# Stepwise edits to a minibinder against a Neisseria DUF2247 family protein

The target was a DUF2247 family protein from Neisseria.

Target sequence: MMLKTNDIFFEFISKTWIKYKYMDDALSPLLQKGLVEVGNLLLLSELNDSRVIPAESLFDDIDKEVFINNFHSDDYLNSFQIEEHWINMILFCKNLKSYLPENRSYFVYMILSQTEYGVNFKMYKDREIEYLSENIDKYQQGIIQFKF

Starting binder sequence: MKKSELKDKLVELLIEGLEEGDENYIFIIYILMKKINETESDDPDELIDLILKVLEEIADEEDVEAIDKAKDHVEELRES

The two are predicted to dock like this:
């Protein structure tokens, strides 16, 4: 695992007492349905079942993955405390790592970013093409990037 | 190692503690993160020395196993 954060996130987390808790069961359906490979795409099965992949001619493979593998924690979690959203989404990423293909030949990015009401999740395969700027300090919200 | 890389490592240690449910260790990592955020130095060797000093200062007041675990991880950072 490789991890990157920006200074906005670090300042936030260093001032916010997070205590251990289990991941909220509201996120469990996203994990339990697992992952599916559709052609060259690695997709969350639960999200793929309800969404249509954009037209191939308009998007590259990362764009297609990020379109499908994208959700906001506030659509699932009832908490109004942003620290609850952060801990749950961090635990979600760590739990989702266990569903990645064991013998895969690629790395997977999982990106968490703070939004107005929660934390956004995005996931895509590393294809040696930059999706986020290498300088994530440019962004005006807290960000964690996992590379598995 | 840069200050940003040290920060990333402390967050990584926090997440590992959260994953394991090690509340004493999480608390110690949180103390270290607050200390780094309060410090204006950008010299990673000074920052590592500082957090090792903080661990020694709180060792009598905190869980010994969590302190030793934190020291081991921080000393590994100096080797990279």
């Amino acid at each position: 695992m490789m991890l990157k954060t920006n200074d906005i996130f670090f300042e936030f987390i260093s001032k916010t007492w997070i205590k251990y808790k289990y991941m909220d069961d509201a996120l469990s359906p996203l994990l339990q349905k697992g992952l599916v490979e559709v052609g060259n795409l690695l997709l969350l099965s639960e999200l793929n079942d309800s969404r249509v992949i954009p037209a191939e001619s308009l998007f590259d493979d990362i764009d297609k993955e990020v379109f499908i593998n994208n959700f906001h924690s506030d659509d699932y979690l009832n908490s109004f405390q942003i620290e609850e959203h952060w801990i749950n989404m961090i635990l979600f990423c760590k739990n989702l790592k266990s569903y990645l293909p064991e013998n895969r030949s690629y790395f997977v990015y999982m990106i968490l970013s703070q939004t107005e009401y929660g934390v956004n999740f995005k996931m895509y395969k590393d294809r040696e093409i930059e999706y986020l700027s290498e300088n994530i300090d440019k962004y005006q919200q807290g960000i964690i990037q996992f590379k598995f | 190692m840069k200050k940003s890389e040290l920060k990333d490592k402390l967050v990584e240690l926090l997440i590992e503690g959260l994953e394991e449910g090690d509340e004493n260790y999480i608390f110690i990592i949180y103390i270290l993160m607050k200390k780094i955020n309060e410090t204006e130095s950008d010299d990673p060797d000074e920052l590592i020395d500082l957090i090792l000093k903080v661990l020694e200062e709180i060792a009598d007041e905190e869980d010994v196993e969590a302190i030793d675990k934190a020291k081991d991880h921080v000393e590994e950072l100096r080797e990279s």

All structures and outcomes described here were predicted by computation, and none was measured experimentally.

## 1. Glu23Tyr and Tyr30His

Glu23Tyr and Tyr30His, both in binder helix 2, left predicted affinity essentially unchanged. Glu23 had only grazed target Tyr20, whereas Tyr23 lay against target Lys19 and hydrogen-bonded to its backbone. The smaller His30 kept contact with target Ser14 but gave up packing against Thr16 and Trp17, and its backbone hydrogen-bond partners shifted from Thr16 and Trp17 to Ile13, Ser14 and Thr16. Binder Leu18 also lost target Ile87. Gains and losses may have cancelled, and the starting design remained the parent.

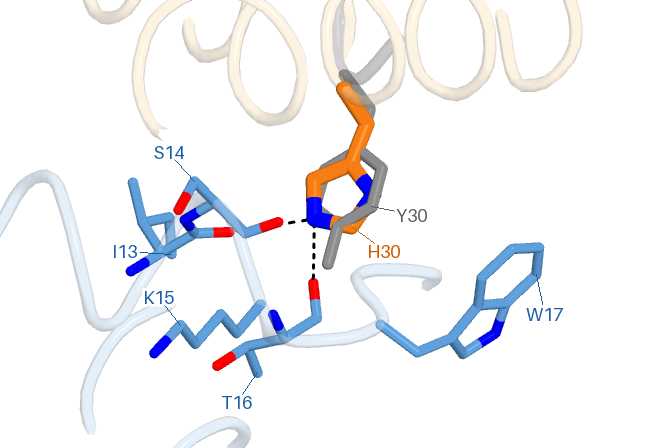
Tyr30His beside target Ile13 through Trp17, with the old side chain in gray, the new one in orange and target residues in blue. In every panel, a dashed line is a polar contact in that particular model; the discussion ignores those that don't recur across predictions.

## 2. Asp8Glu, Phe27Ser and Lys34Ser

Predicted affinity held steady with Asp8Glu in helix 1 and Phe27Ser and Lys34Ser in helix 2. The longer Glu8 reached target Leu3 and kept the hydrogen bond to the Thr5 backbone, but lost the other bond to Thr5. Ser27 retained little of the ring's contact with target Trp17, and Ser34 lost a marginal contact with target Ser14. The Phe27 ring therefore seemed dispensable, unless another edit compensated. The parent was kept.

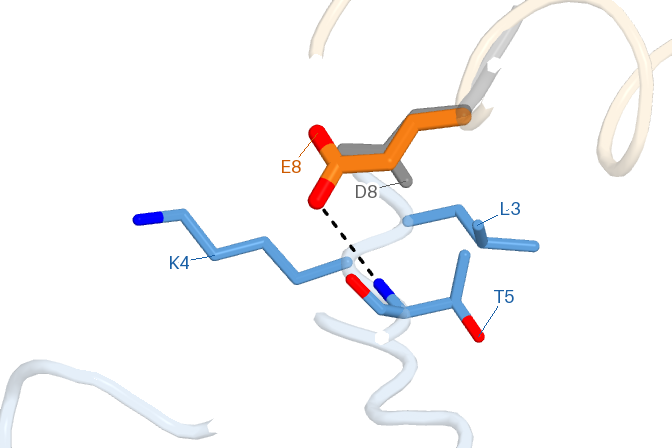
Asp8Glu with target Leu3, Lys4 and Thr5.

## 3. Leu14Phe, Ile15Val and Met33Thr

Combining Leu14Phe and Ile15Val in helix 1 with Met33Thr in helix 2 increased predicted affinity. Leu14 had scarcely reached target Ile13, while the larger Phe14 rested against target Ile18. Although smaller than their predecessors, Val15 still met target Ile90, Lys94 and Phe146, and Thr33 still met Phe10, Ile13 and Ser14.

Elsewhere, binder Leu18 exchanged target Ile87 for Ile90, binder Ile26 gained target Trp17, and binder Asp8 and Tyr30 each lost a hydrogen bond. Redistributing bulk may have improved the hydrophobic fit, but no edit could be credited individually. All three entered the new parent.

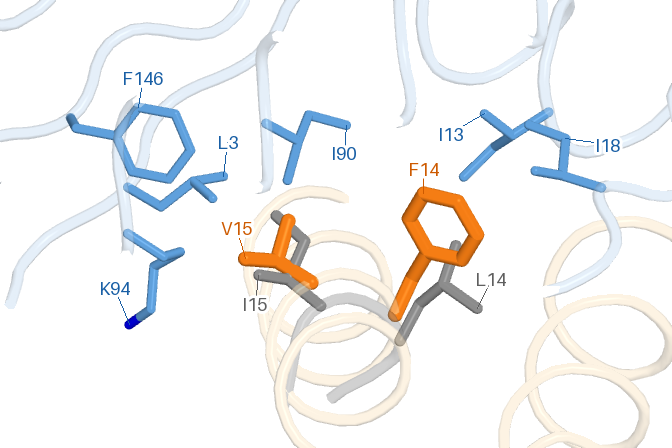
Ile15Val and Leu14Phe among target Ile13, Ile18, Ile90, Lys94 and Phe146.

## 4. Phe27Leu and Thr33Ser

The helix 2 edits Phe27Leu and Thr33Ser made no appreciable difference to predicted affinity. Leucine replaced the aromatic ring against target Trp17. Ser33, lacking threonine's methyl group, kept target Phe10 and Ser14 but lost Ile13, and minor contacts were gained and lost elsewhere. Both positions appeared to accept smaller side chains, and the parent was unchanged.

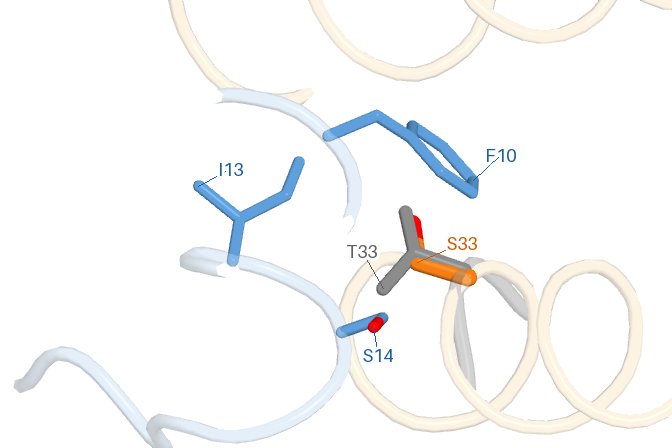
Thr33Ser next to target Phe10, Ile13 and Ser14.

## 5. Glu12Phe and Leu18Phe

With Glu12Phe and Leu18Phe in helix 1, predicted affinity decreased sharply. Phe12 touched target Met1, as the glutamate had, so the ring replaced a charge without finding a new partner. Leu18 had sat against target Ile90, whereas Phe18 met Tyr20 and Ile87 instead. The rigid ring may have fitted this hydrophobic patch poorly, although the two edits were not separated. Neither was retained.

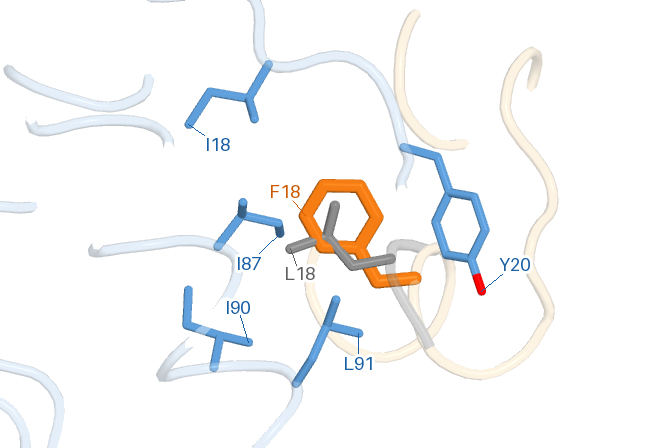
Leu18Phe near target Ile18, Tyr20, Ile87, Ile90 and Leu91.

## 6. Asp68Lys

Asp68Lys, in binder helix 4, had no evident effect on predicted affinity. Neither residue made a lasting contact with the target, which probably explains why reversing the charge mattered so little. The parent kept Asp68.

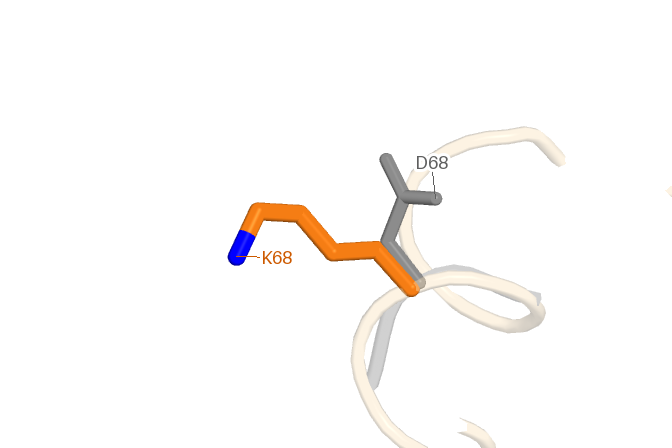
Asp68Lys, with no target residue close enough to be drawn.

## 7. Glu23Asn

Predicted affinity increased with Glu23Asn in helix 2. In the parent, Glu23 had leaned against target Tyr20. Asn23 preserved that contact, added one with target Lys19 and formed a hydrogen bond to the Tyr20 backbone. A short, neutral amide can both donate and accept hydrogen bonds, which plausibly suited the exposed backbone of this loop. This edit alone produced the gain, and it was carried forward.

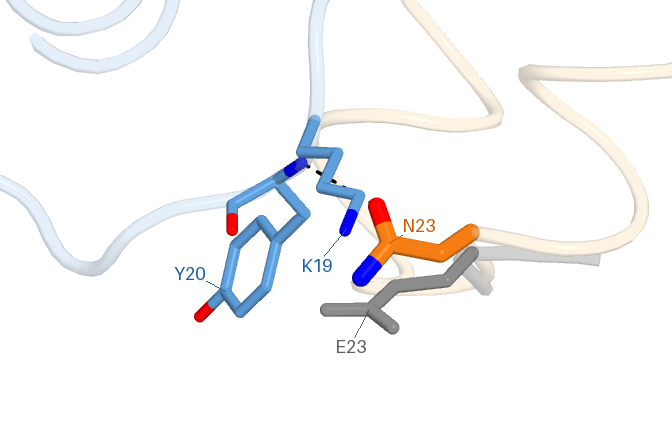
Glu23Asn beside target Lys19 and Tyr20.

## 8. Asn23Tyr, Thr33Val and Ile36Phe

Asn23Tyr, Thr33Val and Ile36Phe, all in helix 2, caused a large decrease in predicted affinity. Tyr23 lost the backbone hydrogen bond and only brushed target Trp17 and Tyr20. Val33 kept threonine's partners, and Phe36 met target Phe10 as isoleucine had. Binder Tyr30 lost target Ser14, and a new hydrogen bond from binder Asn37 to target Glu11 did not compensate. Losing Asn23 probably contributed, and crowding near target Phe10 may have too. The parent stood.

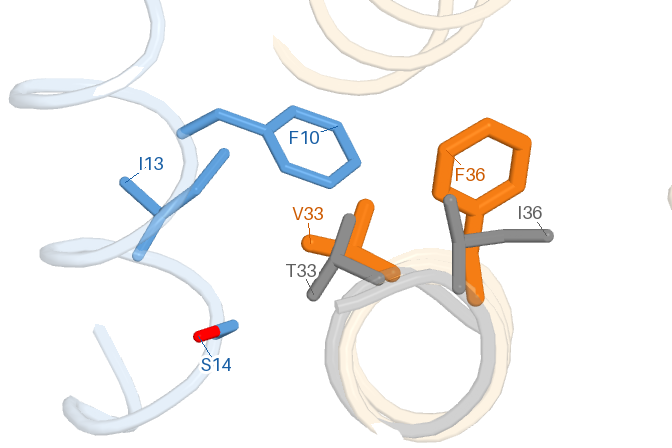
Thr33Val and Ile36Phe with target Phe10, Ile13 and Ser14.

## 9. Asn23Thr and Phe27Met

The pair Asn23Thr and Phe27Met decreased predicted affinity. Threonine, though small and polar, did not reproduce the hydrogen bond to the target Tyr20 backbone and only skimmed the loop. Met27 stayed against target Trp17. Binder Phe14 and Thr33 lost target Ile13, and binder Tyr30 lost Ser14. Because position 27 had tolerated other residues, the loss of Asn23 was the likelier cause. Both edits were dropped.

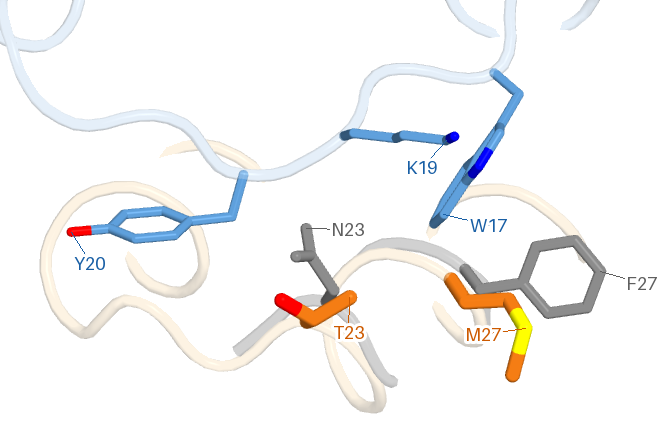
Asn23Thr and Phe27Met alongside target Trp17, Lys19 and Tyr20.

## 10. Val15Tyr and Phe27Tyr

Predicted affinity decreased markedly when Val15Tyr in helix 1 was paired with Phe27Tyr in helix 2. Tyr15 met the same target residues as valine (Ile90, Lys94 and Phe146), and Tyr27 remained against target Trp17, so the contacts did not explain the result. One possibility was that a site accommodating valine or isoleucine had too little room for a phenol ring. The parent was retained.

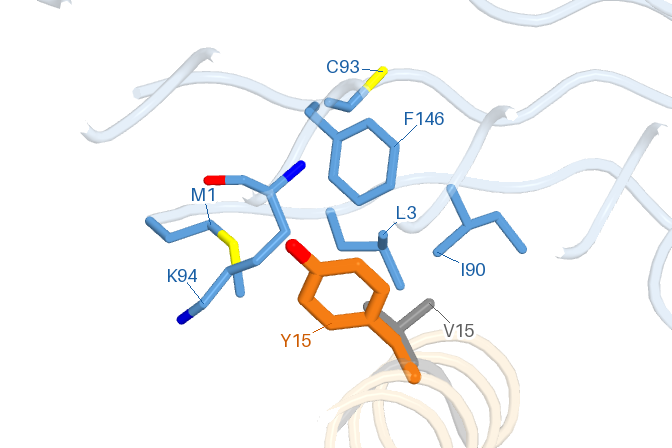
Val15Tyr surrounded by target Leu3, Ile90, Cys93, Lys94 and Phe146.

## 11. Asn23Tyr and Phe27Tyr

Introducing Asn23Tyr together with Phe27Tyr decreased predicted affinity. Tyr23 contacted target Lys21, giving up Lys19, Tyr20 and the backbone hydrogen bond. Tyr27 kept target Trp17, while binder Phe14 and Thr33 lost target Ile13. Tyrosine at position 23 had been tolerated in place of glutamate in step 1, so the decrease more likely reflected the removal of asparagine than a penalty for tyrosine itself. Neither edit was adopted.

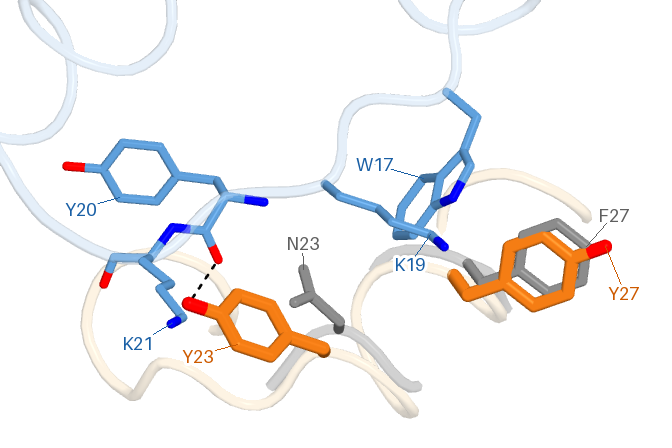
Asn23Tyr and Phe27Tyr near target Trp17, Lys19, Tyr20 and Lys21.

## 12. Phe27Lys, Lys34Gln and Asp45Ala

Phe27Lys and Lys34Gln in helix 2, with Asp45Ala in helix 3, left predicted affinity about level. Lys27 lay against target Trp17, presumably using its aliphatic stem in place of the ring. Gln34 turned a glancing contact with target Ser14 into packing and a backbone hydrogen bond, and binder Asn37 gained a hydrogen bond to target Glu11. Position 45 stayed out of the interface. The added bonds brought no net benefit, and the parent was kept.

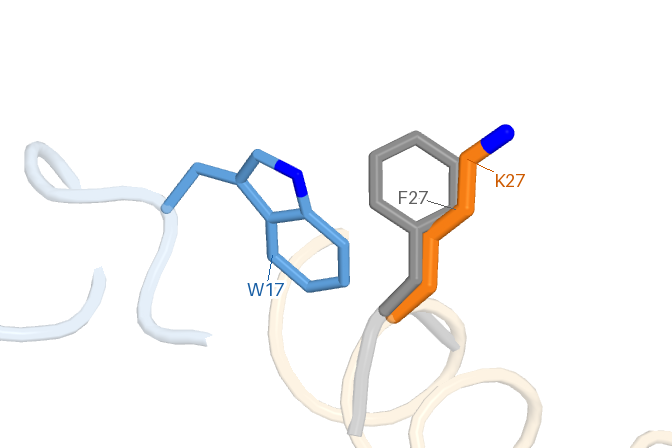
Phe27Lys next to target Trp17.

## 13. Lys34Gln

On its own, Lys34Gln left predicted affinity much as it was. Glutamine again settled against target Ser14 and hydrogen-bonded to its backbone, where lysine had hardly made contact. A hydrogen bond at an interface's edge competes with water and can contribute little, which may have applied here. The parent kept Lys34.

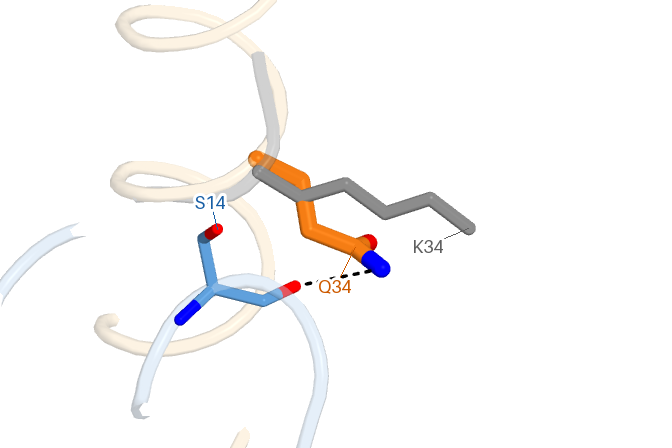
Lys34Gln beside target Ser14.

## 14. Asn37Asp

Asn37Asp, in helix 2, decreased predicted affinity steeply. Asn37 had rested against target Ser14 and hydrogen-bonded to it. The variant could not be placed reliably on the target, so its contacts were unknown. Aspartate has nearly the same shape as asparagine, but loses the amide donor and adds a negative charge, here close to target Glu11. Either difference could have been responsible, and Asn37 was retained.

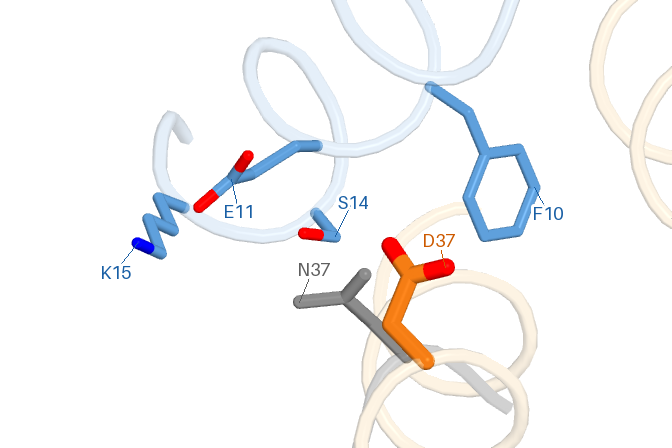
Asn37Asp laid onto the parent's pose, with target Phe10, Glu11, Ser14 and Lys15.

## 15. Val11Trp

A large decrease in predicted affinity followed Val11Trp in helix 1. Val11 had nestled among target Leu3, Thr5, Phe9 and Phe10, where a strand meets a helix. No dependable binding arrangement emerged for the variant. The indole was probably too large for a recess that valine already filled, and the edit was discarded.

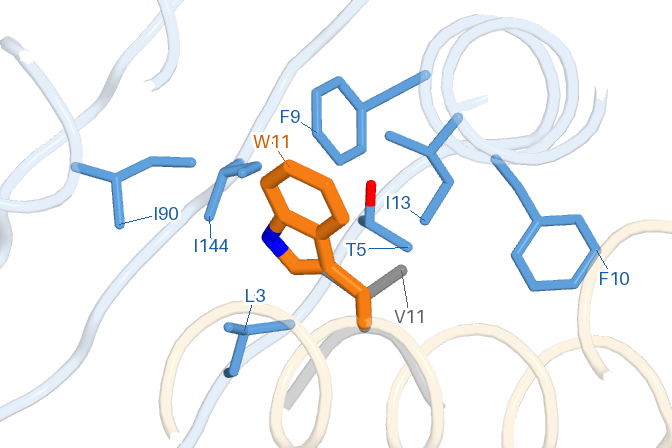
Val11Trp superimposed on the parent's pose, among target Leu3, Thr5, Phe9, Phe10 and Ile13.

## 16. Glu12Val, Tyr30Asp and Lys34Leu

Together, Glu12Val in helix 1 and Tyr30Asp and Lys34Leu in helix 2 decreased predicted affinity. Val12 added target Leu3 to the existing Met1 contact, and Leu34, like lysine, only grazed target Ser14. Tyr30 had covered target Ser14, Thr16 and Trp17, whereas Asp30 made only faint contacts in that region. Binder Asn37 shifted its packing from target Ser14 to Phe10. Since histidine had been tolerated at position 30, replacing a ring with a short carboxylate was a plausible, though not isolated, cause. The parent was unchanged.

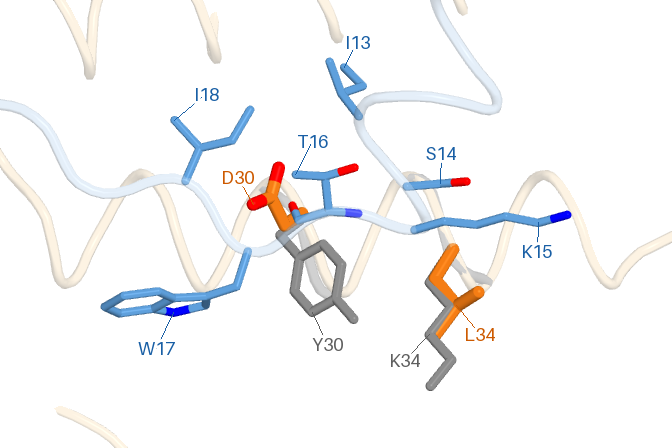
Tyr30Asp and Lys34Leu beside target Ile13 through Ile18.

## 17. Lys7Tyr and Thr33Gln

Lys7Tyr in helix 1 and Thr33Gln in helix 2 decreased predicted affinity substantially. In the parent, Lys7 formed a salt bridge with target Asp7 and lay along target Phe10, while Thr33 met target Phe10, Ile13 and Ser14. The variant's placement was too uncertain to assign contacts. Tyrosine could not supply the salt bridge, and glutamine may have put a polar amide in a largely hydrophobic site; its length alone was a weaker explanation, as methionine had fitted there. Neither edit was kept.

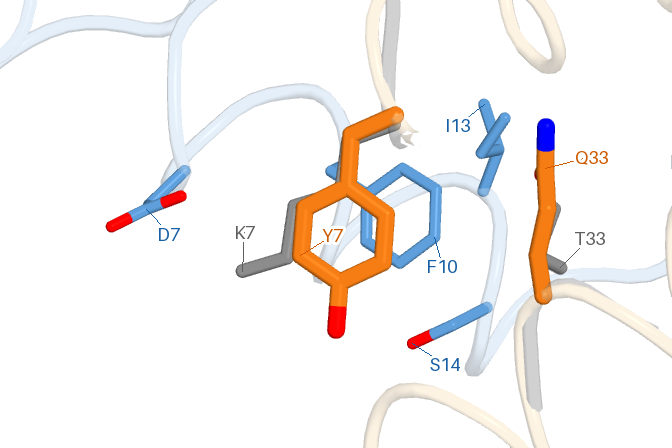
Thr33Gln and Lys7Tyr laid onto the parent's pose, with target Asp7, Phe10, Ile13 and Ser14.

## 18. Lys7Glu

Predicted affinity decreased sharply with Lys7Glu alone. This variant also lacked a trustworthy modelled position on the target. The edit removed the positive partner of target Asp7 and substituted a like charge, probably turning attraction into repulsion. Together with step 17, this suggested that the salt bridge helped anchor helix 1. The parent kept Lys7.

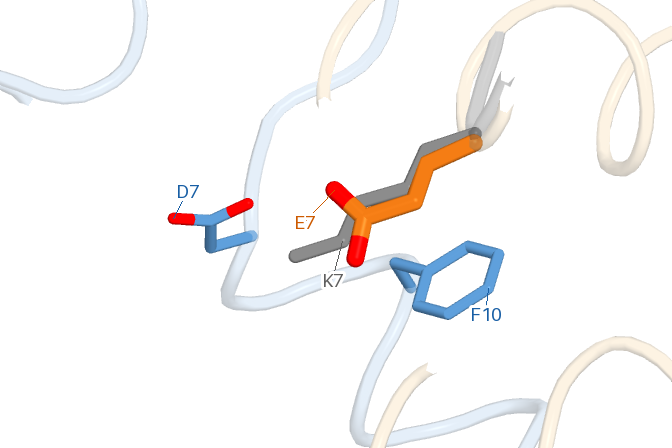
Lys7Glu superimposed on the parent's pose, next to target Asp7 and Phe10.

## 19. Ile26Leu and Ile51Leu

Ile26Leu in helix 2 and Ile51Leu in helix 3 increased predicted affinity. In the parent, Ile26 had contacted target Tyr20, whereas Leu26 lay against both Trp17 and Tyr20. Binder Leu18 also regained target Ile87. Position 51 made no persistent target contact with either residue. Leucine's branching may have fitted the two aromatic rings better, though an effect of Leu51 on the binder's own fold could not be excluded. Both edits were carried forward.

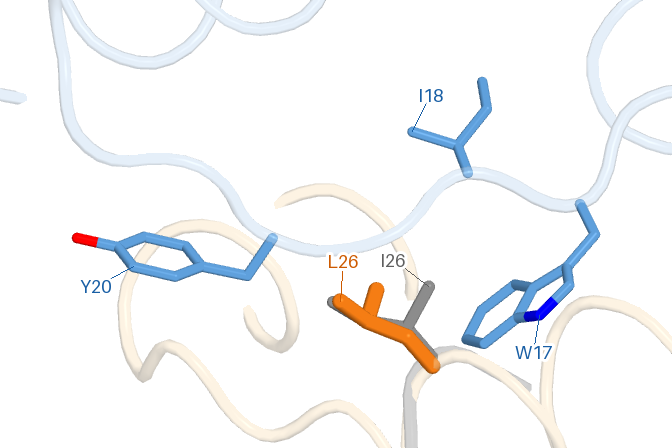
Ile26Leu with target Trp17, Ile18 and Tyr20.

## The final design and what the predictions favored

The best design came from step 19 and carried Leu14Phe, Ile15Val, Glu23Asn, Ile26Leu, Met33Thr and Ile51Leu. Its predicted affinity was far higher than that of the starting design, and its interface was modelled with confidence.

Final binder sequence: MKKSELKDKLVELFVEGLEEGDNNYLFIIYILTKKINETESDDPDELIDLLLKVLEEIADEEDVEAIDKAKDHVEELRES

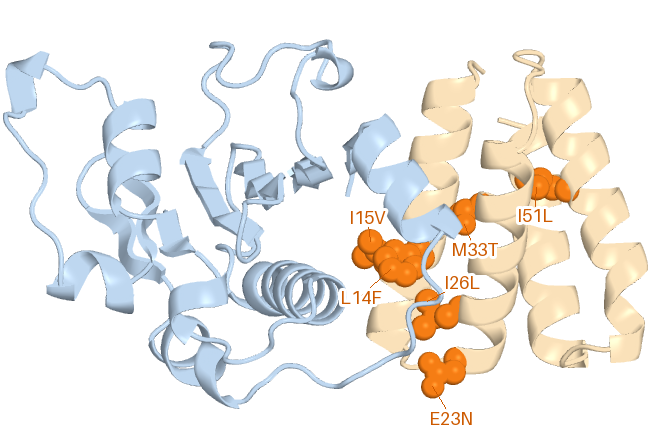
The final complex, with the target in pale blue, the binder in pale orange and side chains that differ from the start as orange spheres.

Binder helices 1 and 2 carried the interface. In helix 1, the predictions favored a positive Lys7 opposite target Asp7 and a compact Val11 in the recess by target Leu3, Thr5 and Phe9. The best design also placed Phe14 against target Ile13 and Ile18, Val15 against Ile90, Lys94 and Phe146, and Leu18 against Ile87 and Ile90. Its Glu19 salt bridge with target Lys94 was never tested.

In helix 2, the predictions favored neutral amides at both ends of the contact surface: Asn23 for the target Tyr20 backbone and Asn37 for target Ser14. Between them, the preferred arrangement had Leu26 against target Trp17 and Tyr20, a ring at position 30 over Ser14 and the adjoining loop, and a small threonine or serine at position 33 beside Phe10. Binder positions 27, 34, 45 and 68 accepted some substitutions without benefit.

The clearest changes to avoid, according to the predictions, were a negative charge at binder position 7 or 37 and tryptophan at position 11. Combined edits also argued, less directly, against replacing Asn23, placing aspartate at position 30 or glutamine at position 33, and adding aromatic bulk at positions 12, 15, 18 or 36.